The target is clathrin heavy chain from green plants (Viridiplantae).

Target sequence: MYKDAMDLQRKDKLYKDAMETAAQSGESDLALELLQFFTDEKKPECFAACLFTCYELIKPDVALELAWMNGMMEYVMPFVIQFVREYSNKVDNLVQEKKDRANAETTAEEEAKAQAAQANMYASLLPPALPAAPGQGIPPDQMAAYQAAQQQQQMYGGY

Starting minibinder: RRRRRSEEEEEEEEDEEEERFFRRLKRLLRRLAELVERDDDDDDDLEEIRRLLREIIRLIRRGWRFGGFFLDEEEEEEFIRRWRRLVRRFRR

Predicted starting complex, target first:
Amino acid sequence: MYKDAMDLQRKDKLYKDAMETAAQSGESDLALELLQFFTDEKKPECFAACLFTCYELIKPDVALELAWMNGMMEYVMPFVIQFVREYSNKVDNLVQEKKDRANAETTAEEEAKAQAAQANMYASLLPPALPAAPGQGIPPDQMAAYQAAQQQQQMYGGY
Amino acid sequence: RRRRRSEEEEEEEEDEEEERFFRRLKRLLRRLAELVERDDDDDDDLEEIRRLLREIIRLIRRGWRFGGFFLDEEEEEEFIRRWRRLVRRFRR
Repeated sequence: MYKDAMDLQRKDKLYKDAMETAAQSGESDLALELLQFFTDEKKPECFAACLFTCYELIKPDVALELAWMNGMMEYVMPFVIQFVREYSNKVDNLVQEKKDRANAETTAEEEAKAQAAQANMYASLLPPALPAAPGQGIPPDQMAAYQAAQQQQQMYGGY
Repeated sequence: RRRRRSEEEEEEEEDEEEERFFRRLKRLLRRLAELVERDDDDDDDLEEIRRLLREIIRLIRRGWRFGGFFLDEEEEEEFIRRWRRLVRRFRR
């Protein structure tokens, strides 16, 4: 359905519509067919517009080769530059997200160490060894600290 | 005839430079695609990808200006403005 619509639009010289149809299709083959058509017809502005419209469907090394063979390097190079910049931004975001996650884990580990150190301080201040308090077990605060530390260790240790 | 730099020698030198630029850029883009396809987030691989991207950008800026695509700064700005205008026409 998309191919028939694109072919009709192309034959009627409705090139913007043809480009949008190829982009909506999500089919790389249709985008490349239209791109090849514009190089064969020596329409460099349509070639550049097609690169923009079908940006996510066109591989930069394929576009570069088509432009080289058809003398359209001035029209492909902004596309290549944009692709490289966008991918560089994606990698930088991945690196930053990885650092943010590592920092969050470090901060939680430092908080767990601080809580454990605080619990050890409370333990070294031990309540007087007074046997008069029935139910003398682990205080709820110490139990929560141990459970929190165990959970933090499991989350960290499971990577 | 003496070996003076003729217009023919300058054209051949420019053609060789453009072909070297094209072959190197194509090779770098292909290598980038290979690293991306591995799809791992190992720190060494991410660093290698970042170095590759910097080399590609450096090559484009040097080759784009020396390979006969830019004659001066005004023409470079003109090409970028034409691209941005095309981009705006299709951003809806």

Every structure and effect described here comes from computer prediction rather than measurement.

What does I60E do to the starting binder, the first template?

Prediction: The swap is expected to reduce affinity. Binder Ile60, in helix 2, rests against target Met77 and Ile81, and with glutamate the complex cannot be modelled reliably. A charge probably sits poorly on this greasy patch.

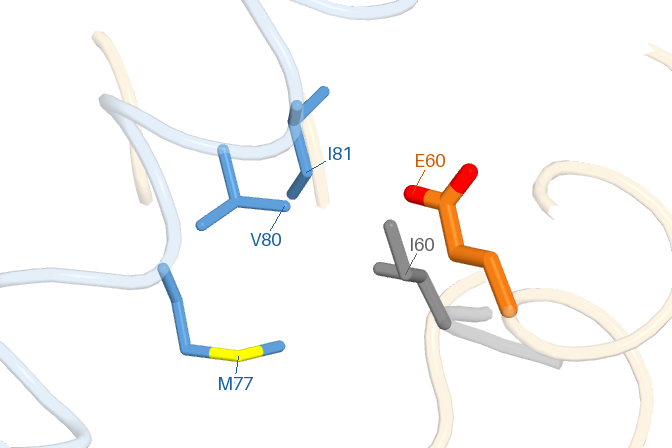
I60E beside target Met77, Val80 and Ile81, with the old side chain gray, the new one orange and target residues blue. In every panel, a dashed line is a polar contact in that particular model; the description keeps to bonds found in a majority of the models.

How do L25G, L29V and I60W fare together?

Prediction: They are expected to hurt. In helix 1, binder Leu25 meets target Leu64 and Met77, while Leu29 nestles among target Pro60, Asp61, Leu64 and Val80. Trimming both and enlarging Ile60 may spoil the hydrophobic fit, but no dependable pose emerges to show how.

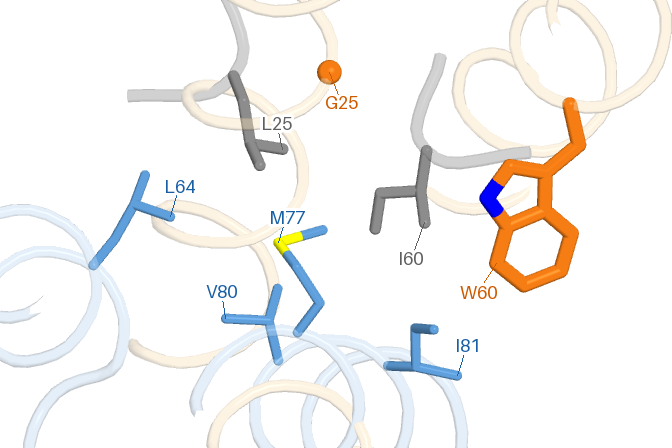
I60W and L25G overlaid on the template's pose, near target Leu64, Met77, Val80 and Ile81.

What about K26N, L29V and L32E, all in helix 1?

Prediction: Reduced affinity is expected. Binder Lys26 forms a salt bridge with target Glu65, and Leu32 leans on target Phe83. The variant's placement is uncertain, plausibly because it gives up that positive charge and two leucines at once.

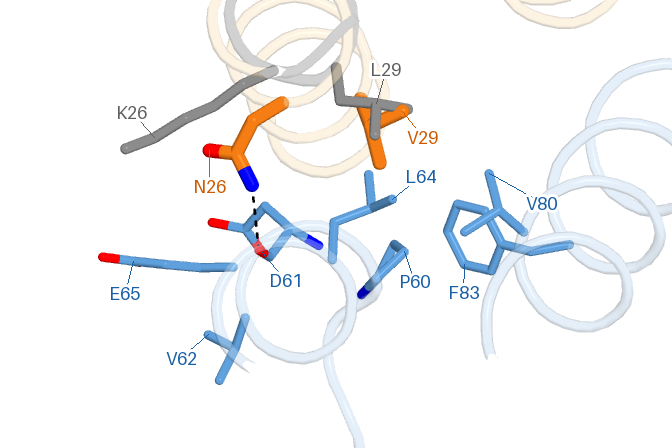
L29V and K26N near target Pro60, Asp61, Leu64, Glu65 and Val80.

What happens with R91L, at the end of helix 3?

Prediction: It is expected to enhance affinity greatly. Binder Arg91 lies against target Phe52, whereas leucine settles against target Ala49 and Lys16. A compact nonpolar side chain may suit alanine and the lysine's hydrocarbon stem, without bringing a like charge. Elsewhere, binder Phe66 gains target Glu74 and Phe69 loses target Met73. This design becomes the template.

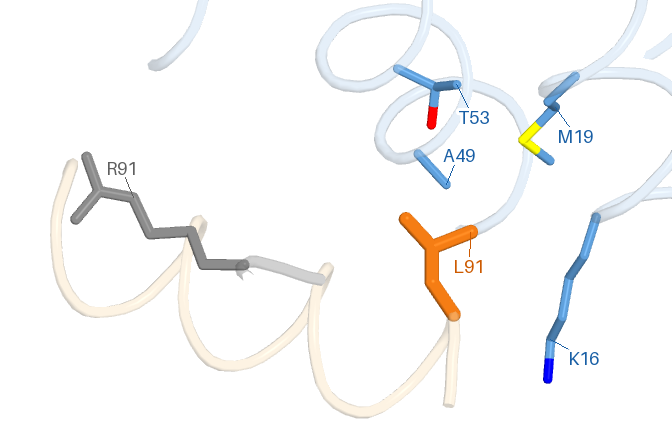
R91L near target Lys16, Met19, Ala49 and Thr53, with the old binder overlaid on the new pose.

How does the new template respond to R50T, F79A and F90M?

Prediction: This round is expected to hurt. In helix 2, binder Arg50 spans target Val91 and Val95 and pairs with Asp92; threonine only grazes Val91. In helix 3, binder Phe79 covers target Met77, Pro78 and Ile81, while alanine just brushes Pro78. Met90 retains Phe90's target partners, Glu45, Cys46 and Ala49. The lost contacts may be responsible, though no swap is isolated.

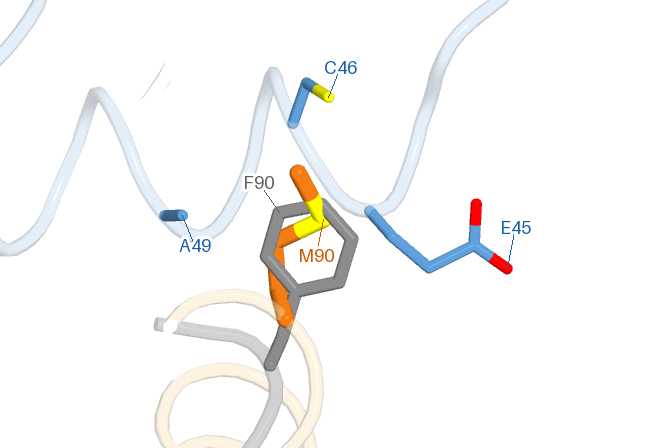
F90M beside target Glu45, Cys46 and Ala49.

What comes of R30K in helix 1?

Prediction: The swap is expected to reduce affinity. Both side chains are positive and both touch target Asp61. Binder Phe66 loses target Glu74, but the contacts offer no clear explanation.

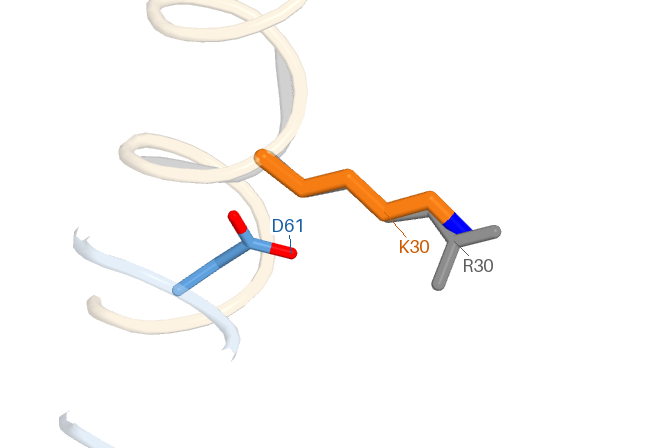
R30K beside target Asp61.

What does L29R do?

Prediction: It is expected to hurt badly. Binder Leu29 fills the mostly nonpolar site around target Pro60, Leu64 and Val80, and the arginine variant has no trustworthy pose. Burying a long, charged side chain is probably costly, even beside target Asp61.

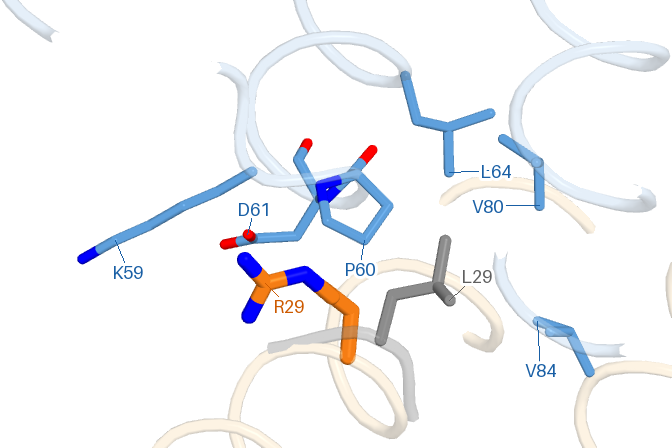
L29R overlaid on the template's pose, near target Pro60, Asp61, Leu64 and Val80.

How do F22N, L25Y and K26H play out in helix 1?

Prediction: A large reduction in affinity is expected. Binder Phe22 contacts target Leu64, Glu65 and Trp68, of which asparagine keeps only Trp68. Binder Tyr25 preserves the leucine's contacts, while His26 touches target Asp61 and Glu65 without lysine's salt bridge. Lost nonpolar cover and lost charge pairing may both contribute.

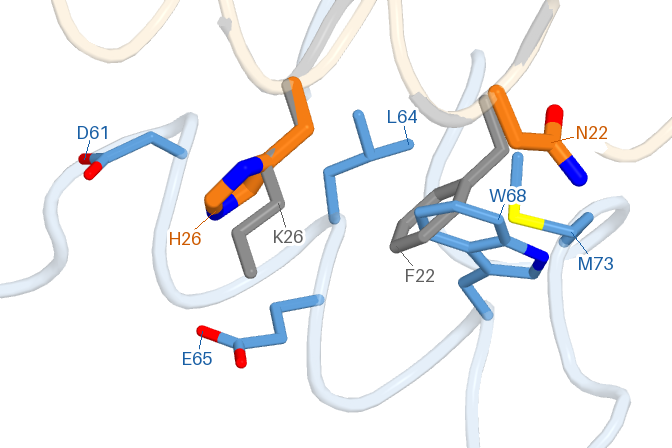
K26H and F22N near target Asp61, Leu64, Glu65 and Trp68.

And F22H by itself?

Prediction: This is expected to hurt considerably. Binder His22 still reaches target Leu64 and Trp68 but loses Glu65. Its smaller, more polar ring is probably a poor substitute for phenylalanine against leucine and tryptophan.

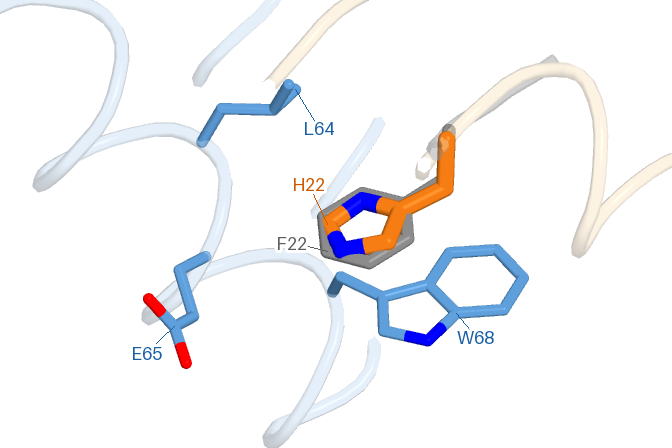
F22H beside target Leu64, Glu65 and Trp68.

What is the effect of R50L?

Prediction: Affinity is expected to fall sharply. Binder Leu50 keeps target Val91 but loses Val95 and the salt bridge to Asp92. Arginine seems to do two jobs here, covering the valines with its stem and meeting the acid with its tip.

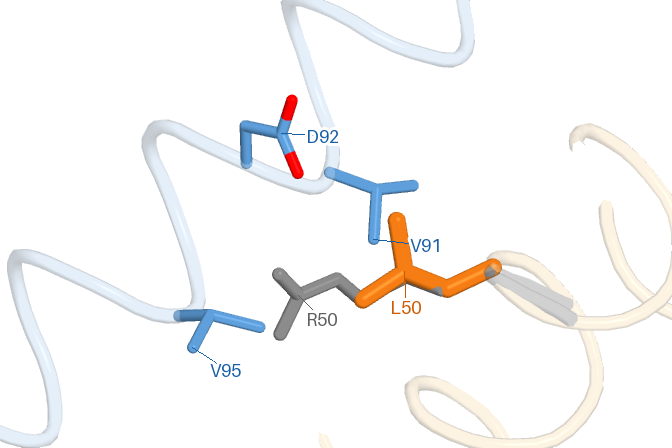
R50L beside target Val91, Asp92 and Val95.

Where do R84D, F90L and R92K lead?

Prediction: Together they are expected to hurt greatly. In helix 3, binder Arg84 touches target Phe52, which the short aspartate does not reach. Binder Leu90 keeps target Glu45 and Ala49 but loses Cys46. The binder's terminal residue 92 makes no lasting contact either way, so thinner coverage by helix 3 is a possible cause.

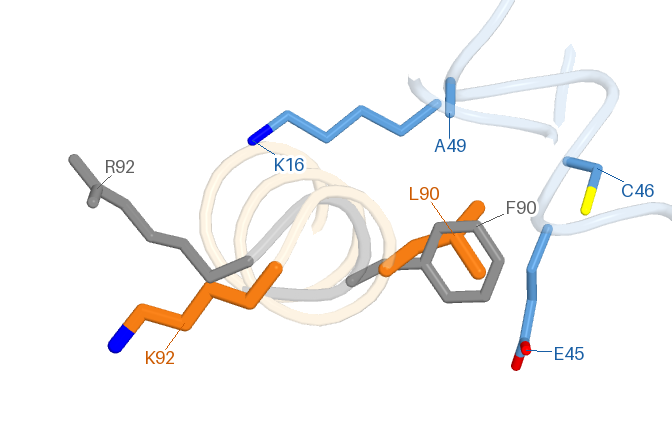
F90L and R92K near target Lys16, Glu45, Cys46 and Ala49.

How does L53F fare in helix 2?

Prediction: It is expected to reduce affinity substantially. Binder Leu53 fits against target Val84, Tyr87 and Ser88, while phenylalanine loses Tyr87 despite being larger. The rigid ring may be the wrong shape for this space.

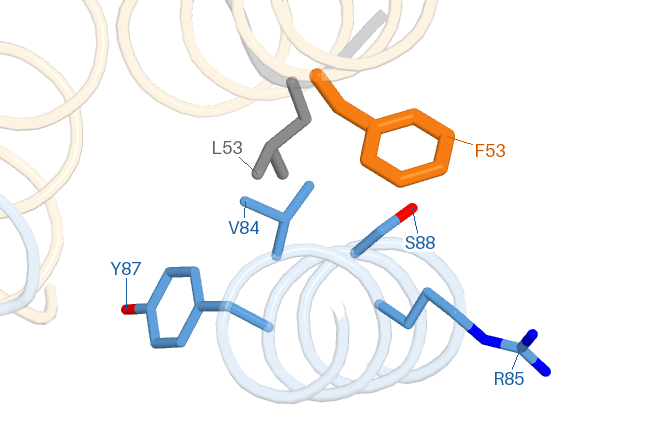
L53F near target Val84, Arg85, Tyr87 and Ser88.

What follows from F22E, R50Q and F66W?

Prediction: The trio is expected to hurt severely. Binder Glu22 hydrogen-bonds to target Trp68 and touches Met73, but leaves Leu64 and Glu65. Binder Gln50 keeps both target valines, with a hydrogen bond replacing the salt bridge to Asp92. In the binder's loop, Trp66 loses Phe66's contact with target Glu74. The new hydrogen bonds apparently cannot offset these losses.

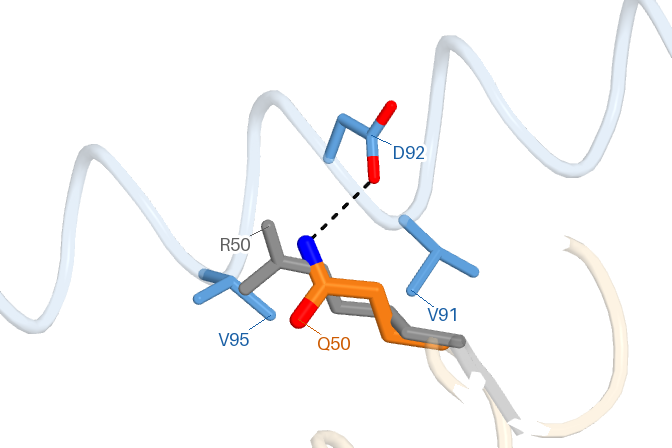
R50Q beside target Val91, Asp92 and Val95.

What about L29K, A33G and R92H?

Prediction: Much lower affinity is expected, and the modelled pose is unreliable. In the template, binder Ala33 only skims target Asp61, and Arg92 has no steady partner. Lysine brings charge into Leu29's nonpolar site, as arginine did, though glycine could also loosen helix 1.

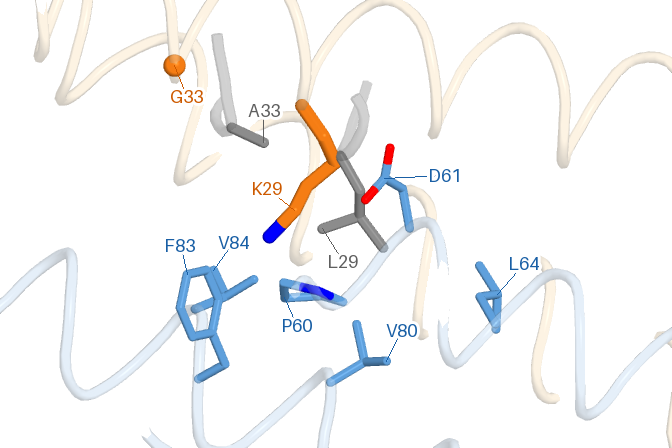
L29K and A33G near target Pro60, Asp61, Leu64 and Val80.

What do F79V, R84E and R92Q do?

Prediction: They are expected to help. Binder Val79 keeps only target Pro78 from phenylalanine's contacts, Glu84 touches target Phe52 as arginine did, and Gln92 stays free. Binder Trp83 gains target Leu51, Gln82 and a hydrogen bond to the backbone of Ala48. Helix 3 may therefore seat better, although no single swap can be credited. All three join the template.

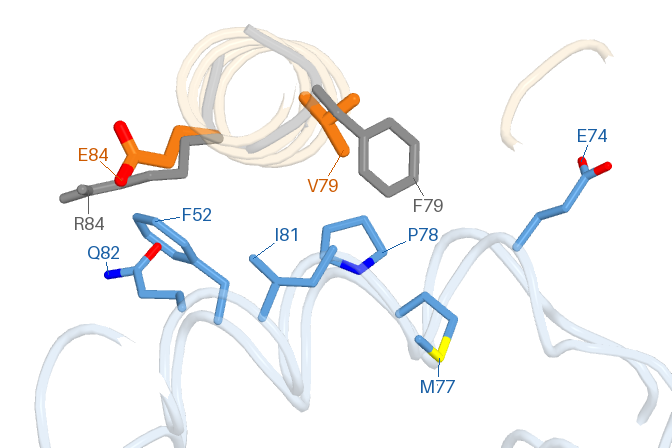
F79V and R84E near target Phe52, Met77, Pro78 and Ile81.

The best design overall carries F79V, R84E, L91 from the R91L swap, and R92Q. It is modelled with confidence and is expected to bind much more tightly than the starting binder.

Final sequence: RRRRRSEEEEEEEEDEEEERFFRRLKRLLRRLAELVERDDDDDDDLEEIRRLLREIIRLIRRGWRFGGFFLDEEEEEEVIRRWERLVRRFLQ

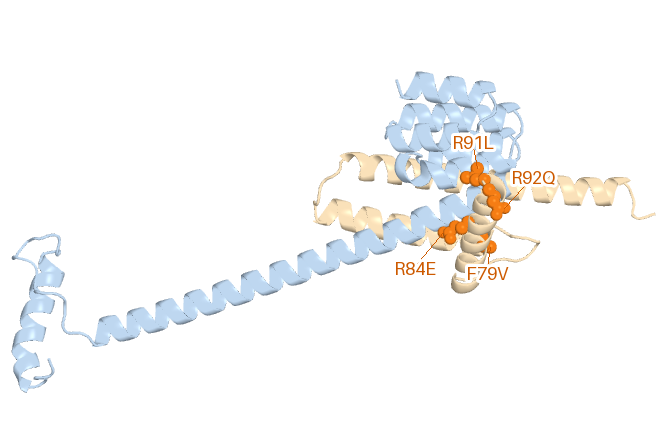
The final complex, with the target pale blue, the binder pale orange and the changed side chains as orange spheres.

What does this target want from a binder?

The predictions favor nonpolar side chains along all three helices. Helix 1 offers Phe22 to target Leu64 and Trp68, and Leu29 to target Pro60, Leu64 and Val80. Helix 2 places Leu53 against target Val84 and Tyr87, and Ile60 against target Met77 and Ile81. Helix 3 sets Trp83 beside target Phe52 and Pro78, and Leu91, the clearest single gain, beside target Lys16 and Ala49.

They also favor arginine at binder positions 50 and 30, next to target Asp92 and Asp61. Binder Lys26 pairs with target Glu65, though it is never changed alone. They disfavor charge at binder positions 29 and 60, polar replacements at 22, phenylalanine at 53, and giving up the salt bridge at 50.